# Tuning a nanobody against acylphosphatase

The target is acylphosphatase from a Cloacimonadota bacterium: MAVWELTVTGRVQGVGFRWFVKRLALGMEVTGWVRNMPDSSVLVLAQAQEDVLNVFVSLMRLGNSRASVAKIDISPLDDSKDYYDFEIRK

The starting nanobody, numbered sequentially like the target, is: QVQLVESGGGSVQAGGSLRLSCAASGVTSDTLSMGWFRQAPGKQREFVAAIIKIVDYAYYADSVKGRFTITRDNAKNTMYLQMDSLKPEDTAVYYCNAKKEGRGGGPADYWGQGTQVTVSS

All structures here are computed, so every effect on binding is a prediction rather than a measurement.

## Step 1: S29D/L32D

In the binder's CDR1 loop, S29 grazes target R23, while L32 rests against target R23 and L26. Would S29D/L32D be a gain or a loss for binding?

Result: A predicted loss, so the starting design stays.

D32 keeps the L26 contact and forms a salt bridge with R23, as does binder E101, while D29 has no lasting partner. The new charge pairs may not repay the loss of leucine's hydrophobic surface.

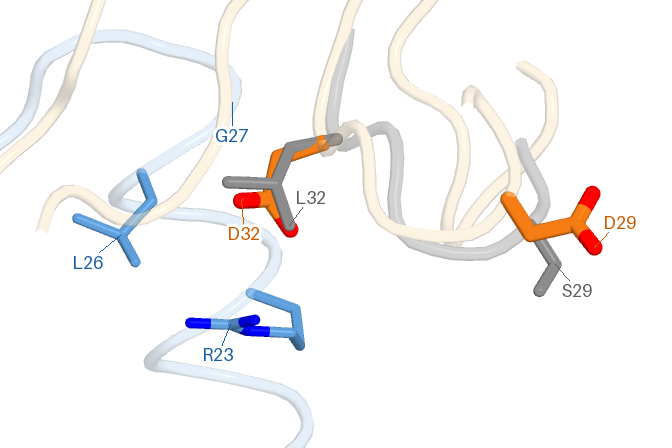
S29D/L32D near target R23, L26 and G27, with old side chains gray, new ones orange and target residues blue. Throughout, dashed lines are the polar contacts of just the one model drawn; only those that persist from model to model count as bonds in the text.

## Step 2: Y59N/G105A

Binder Y59, in CDR2, lies against target M28 and hydrogen-bonds to its backbone. G105, in CDR3, skims target K22, L26, D85 and F86. In which direction does Y59N/G105A move binding?

Result: Sharply downward, in the prediction.

N59 falls out of contact, A105 only brushes target Y84 and D85, and binder S33 and E101 lose packing. Asparagine is probably too short to replace the tyrosine.

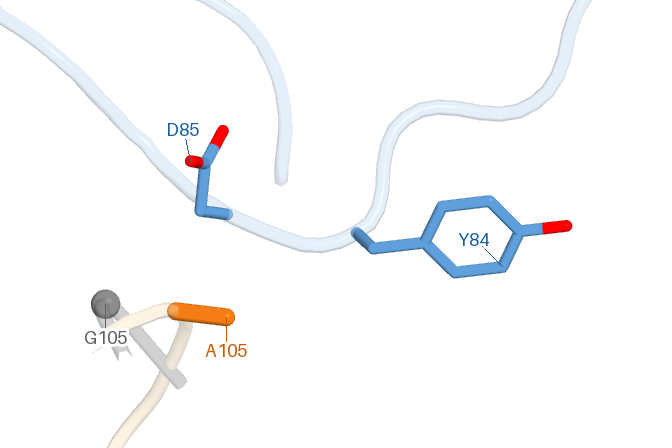
G105A near target Y84 and D85, with the old binder laid onto the new pose.

## Step 3: G105F/P107S

Binder G105 and P107 both sit at the fringe of target L26. Does G105F/P107S gain or lose affinity against the best design so far?

Result: Neither; predicted affinity is about the same, and the changes are dropped.

Both new side chains remain peripheral. Binder G106 gains a backbone hydrogen bond to target D85, while binder E101 trades target K22 and L26 for R23. These shifts may cancel out.

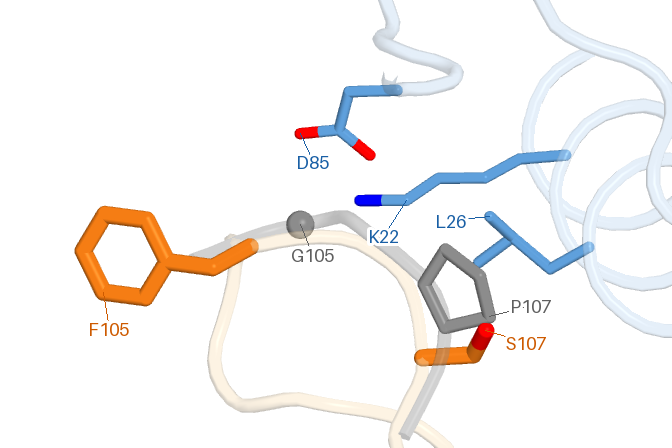
G105F/P107S beside target K22, L26 and D85.

## Step 4: S33D/G105R

Binder S33 nestles against target G27 and hydrogen-bonds to its backbone, while binder G105 lies near target K22. Would S33D/G105R help or hurt binding?

Result: It is predicted to hurt badly.

The variant has no reliable modelled placement, so contacts cannot explain the loss. Aspartate may be unwelcome against the backbone, and arginine could repel K22.

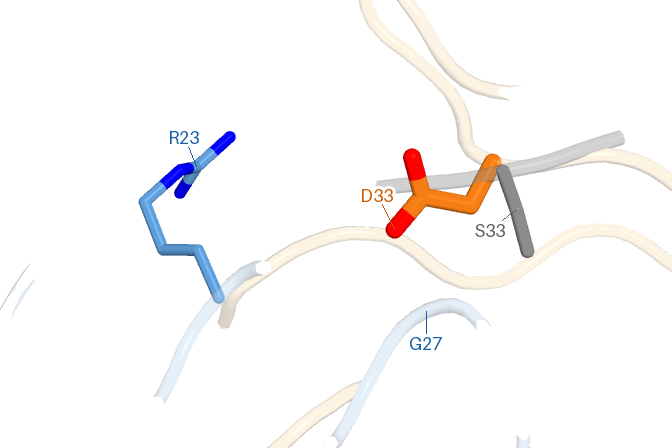
S33D near target R23 and G27, with the variant laid onto the earlier design's pose.

## Step 5: I52L/Y59W

Binder I52 touches target L24 and M28, and binder Y59 also holds M28. Which way does binding go with I52L/Y59W?

Result: Downward; computed binding deteriorates greatly.

L52 now meets target G27 and M28, leaving L24. W59 still touches M28 but lacks the hydrogen bond. Both swaps look conservative, which suggests that this patch is sensitive to shape as well as hydrophobicity.

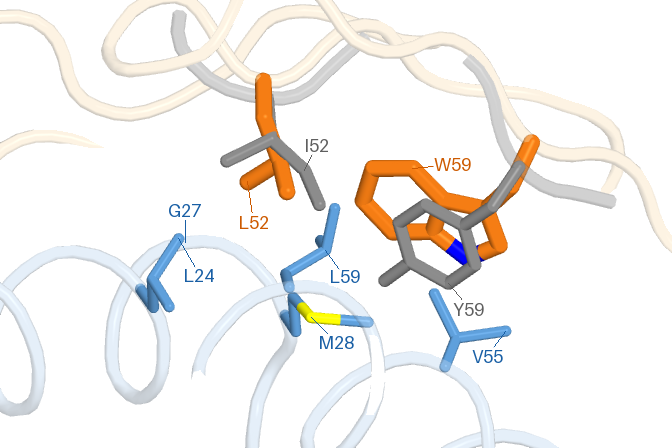
I52L/Y59W with target L24, G27, M28, V55 and L59.

## Step 6: S33Y/Y59S

Binder S33 and Y59 hydrogen-bond to the target backbone at G27 and M28, respectively. Does S33Y/Y59S gain or lose affinity?

Result: It loses a great deal of predicted affinity.

No trustworthy arrangement of the complex emerges. Plausibly, tyrosine crowds a tight spot at position 33 while serine leaves a gap at 59.

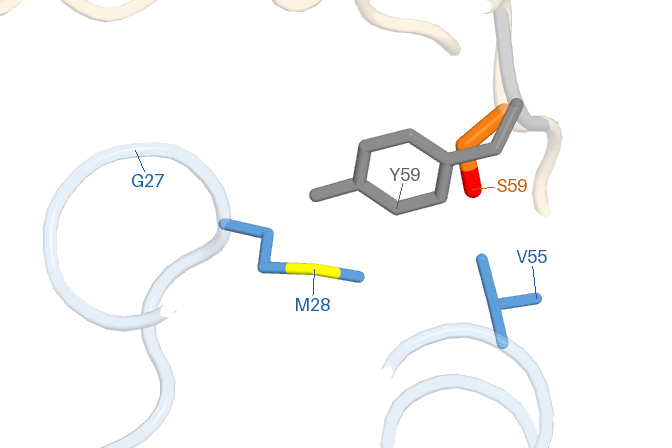
Y59S near target G27, M28 and V55, with the variant laid onto the earlier design's pose.

## Step 7: D30Y/L32E

Binder D30 makes glancing contact with target R23, and binder L32 leans on R23 and L26. Would D30Y/L32E be a gain or a loss?

Result: A loss, as modelled.

E32 keeps both contacts and adds a salt bridge to R23, while Y30 finds no stable partner. As in step 1, an acid seems a poor trade for leucine, though neither step isolates that change.

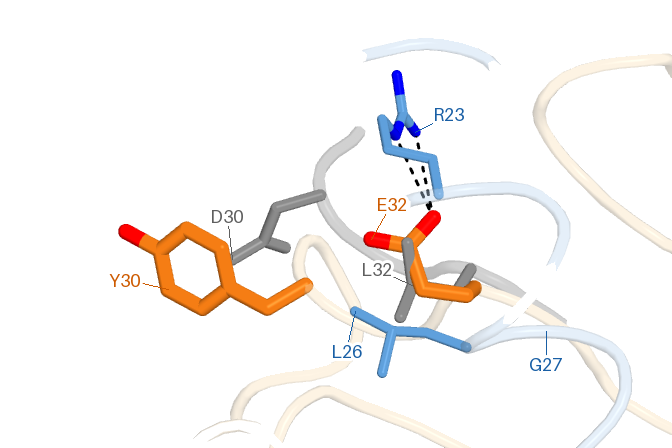
D30Y/L32E beside target R23, L26 and G27.

## Step 8: Y59T/P107I

Binder Y59 engages target M28, whereas binder P107 hardly reaches target L26. In which direction does Y59T/P107I shift binding?

Result: Steeply downward, by prediction.

I107 settles against L26, but T59 disengages from the target. The added CDR3 contact apparently cannot make up for the missing ring and hydrogen bond.

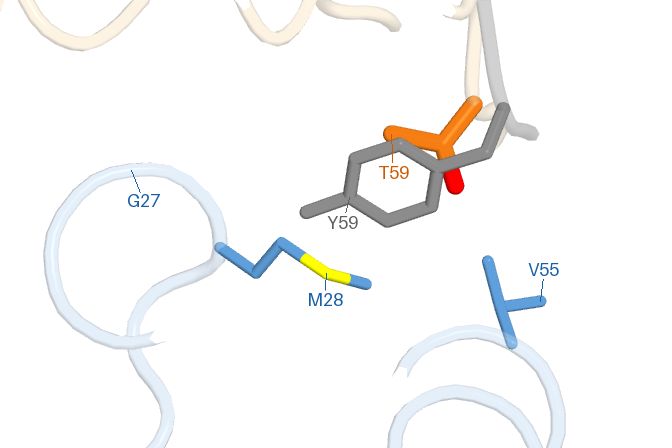
Y59T with target G27, M28 and V55.

## Step 9: S33A/G105L

Binder S33 hydrogen-bonds to target G27, and binder G105 sits loosely at the interface's edge. Does S33A/G105L gain or lose affinity?

Result: It is expected to lose affinity.

A33 still touches G27 but has no hydroxyl to bond with, a likely cost. L105 makes no lasting contact, and binder E101 again swaps target K22 and L26 for R23.

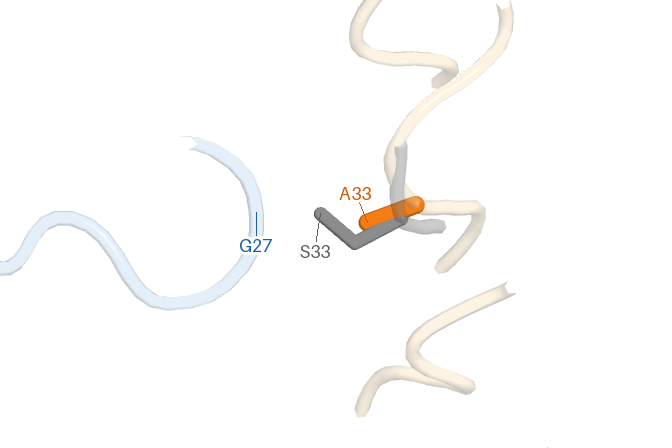
S33A next to target G27.

## Step 10: S33H/G106Y

Binder S33 fits closely against target G27, while binder G106 brushes target L26 and D85. Would S33H/G106Y be a gain or a loss?

Result: A large predicted loss.

The complex is too uncertain to read contacts from. Every larger residue tried at 33 has come with this uncertainty, while alanine has not, hinting at limited room.

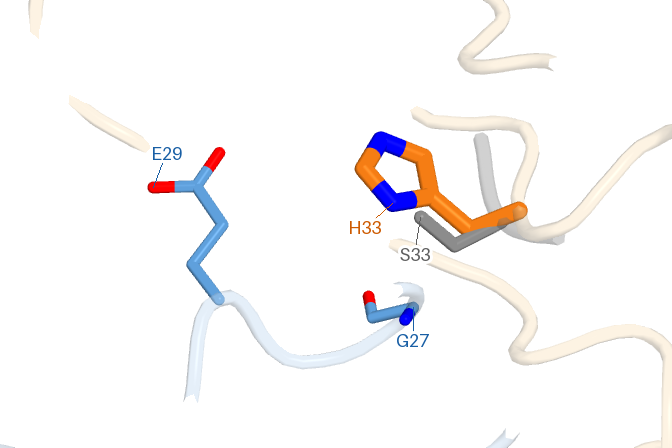
S33H near target G27 and E29.

## Step 11: E101L/P107A

Binder E101 forms a salt bridge with target K22 and touches target L26, which binder P107 grazes. Which way does E101L/P107A move binding?

Result: Upward; predicted binding improves, and this becomes the best design so far.

L101 lies against target W19, the backbone of binder G105 hydrogen-bonds to K22, and A107 stays marginal. Leucine may suit the aromatic surface, and removing proline may let the loop adjust, but their contributions cannot be separated.

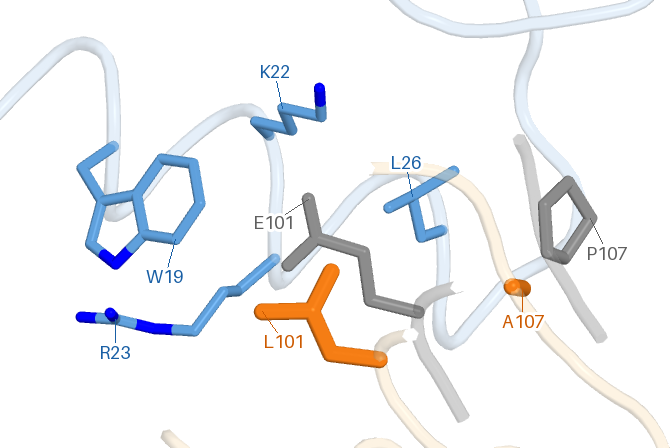
E101L/P107A with target W19, K22, R23 and L26.

## Step 12: I52P/Y59N

In the updated design, binder I52 contacts target G27 and M28, and binder Y59 contacts target M28 and V55. Does I52P/Y59N gain or lose affinity?

Result: It loses heavily in the prediction.

The nanobody cannot be placed with any certainty. Proline may distort CDR2, and asparagine again removes the ring that covers M28.

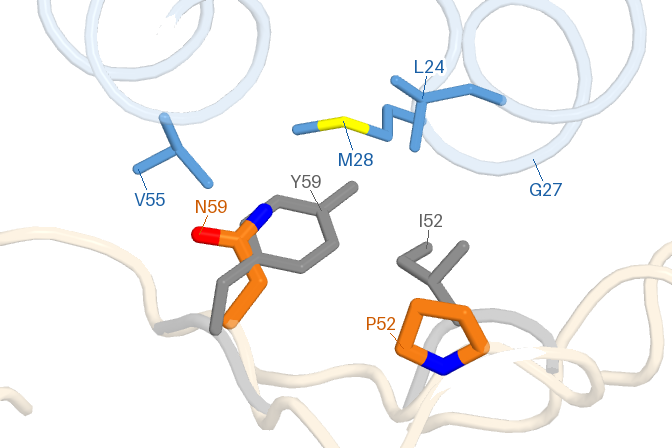
I52P/Y59N near target L24, G27, M28 and V55, with the variant laid onto the earlier design's pose.

## Step 13: Y57P/G106H

Binder Y57 lies across target V55 and L59, while binder G106 skims target L26 and D85. Would Y57P/G106H be a gain or a loss?

Result: A large computed loss.

P57 touches target L62 instead, H106 meets D85, and binder I52 and I54 reach target L24. These contacts do not readily explain the drop; proline may strain the backbone.

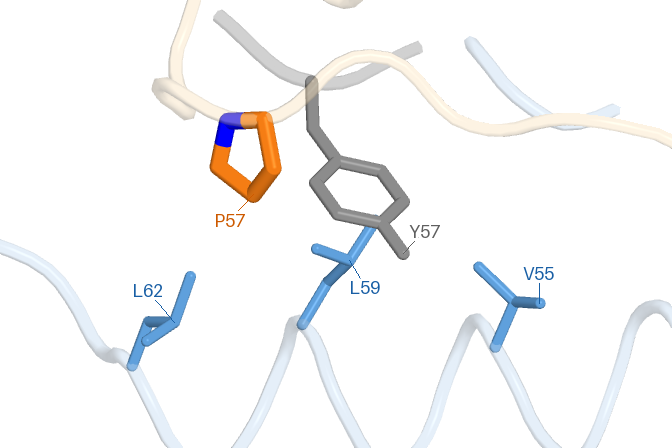
Y57P with target V55, L59 and L62.

## Step 14: Y57V/G105D

Binder Y57 covers target V55 and L59, and binder G105 offers target K22 a backbone hydrogen bond. In which direction does Y57V/G105D take binding?

Result: Upward; modelled binding improves, and both changes join the best design so far.

V57 keeps target L59, while binder I54 and V55 pick up target L24 and L62, respectively. D105 forms a salt bridge with K22, fits against target D85, F86 and E87, and makes a backbone-to-backbone hydrogen bond with F86. This network probably outweighs repulsion from the two nearby acids, although closer CDR2 packing may also contribute.

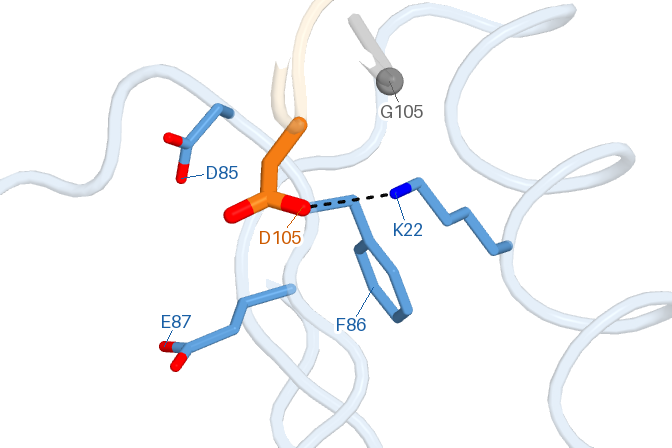
G105D among target K22, D85, F86 and E87.

## Step 15: K99R/G102N

Binder K99 touches target G27 and forms a salt bridge with target E29. Binder G102 has no regular partner. Does K99R/G102N gain or lose affinity?

Result: It loses predicted affinity.

R99 keeps the salt bridge and hydrogen-bonds to the backbone of target L26. N102 stays unengaged, but binder D105 loses its D85 contact and F86 hydrogen bond on the target. Replacing glycine may have reshaped the loop.

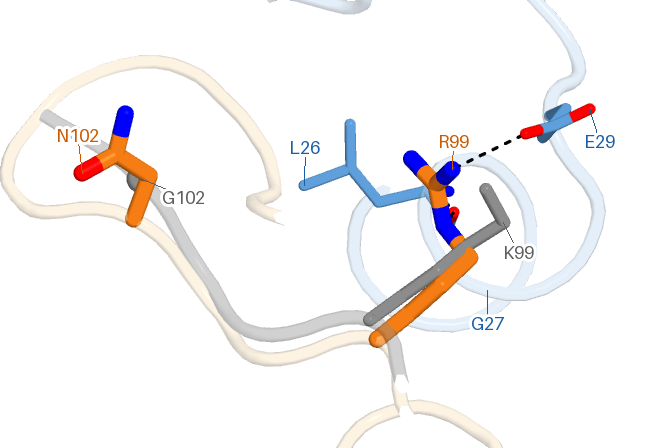
K99R/G102N with target L26, G27 and E29.

## Step 16: K99R/D109N

Binder K99 pairs with target E29, while binder D109 puts a like charge near that same glutamate. Would K99R/D109N be a gain or a loss?

Result: Neither one, as predicted, so the changes are not kept.

R99 again bonds to target L26 and E29, and neutral N109 only grazes E29. Removing the like charge brings no evident benefit, so the repulsion may be mild.

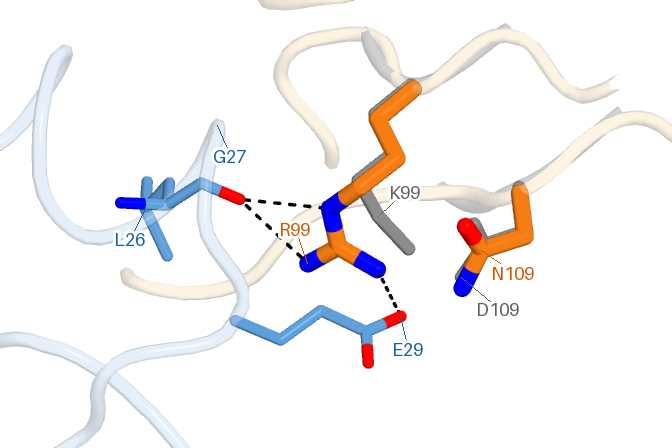
K99R/D109N beside target L26, G27 and E29.

## Step 17: K53L/K99R

Binder K53 has no consistent contact, and binder K99 meets target G27 and E29. Which way does K53L/K99R move binding?

Result: No clear predicted movement, and the best design so far stands.

L53 remains off the target, R99 repeats its bonds, and binder L32 adds contact with G27. Arginine appears interchangeable with lysine here, pointing to G102N as the likelier cause of the loss in step 15.

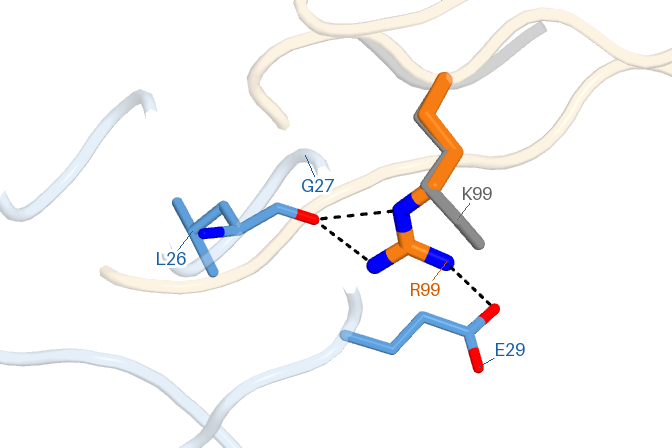
K99R near target L26, G27 and E29.

## What this target wants

The best design overall carries Y57V/E101L/G105D/P107A and is predicted to bind far better than the start, with a confidently modelled interface.

Its sequence is: QVQLVESGGGSVQAGGSLRLSCAASGVTSDTLSMGWFRQAPGKQREFVAAIIKIVDVAYYADSVKGRFTITRDNAKNTMYLQMDSLKPEDTAVYYCNAKKLGRGDGAADYWGQGTQVTVSS

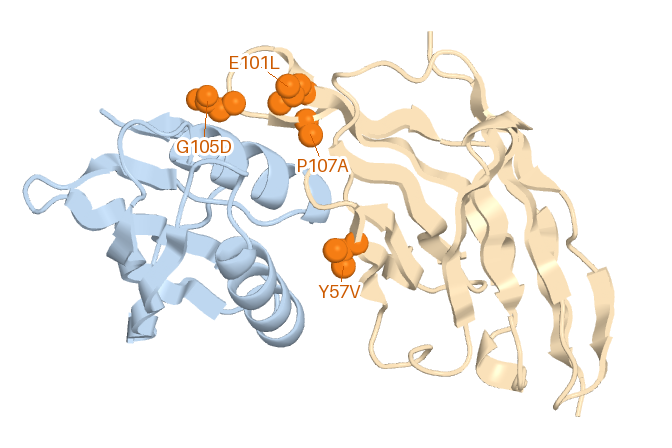
The final complex, with the target pale blue, the binder pale orange and side chains that differ from the start as orange spheres.

The predictions favor a hydrophobic CDR2 face, with binder I52, I54, V55, V57 and Y59 covering target F20, L24, M28, V55, L59 and L62. In CDR1, they favor leucine at 32 against target R23 and L26, and a small hydrogen-bonding serine at 33 against target G27.

In CDR3, they favor a positive side chain at 99 for target E29 and aspartate at 105 for target K22 and F86. Leucine at 101 and alanine at 107 are favored as a pair, though only A107, against target L26, holds a steady contact in the final complex.

Because changes come in pairs, lessons about single positions remain inferences. Still, the predictions argue against replacing binder S33 or Y59, putting acids at 32, introducing proline at 52 or 57, or giving up glycine at 102.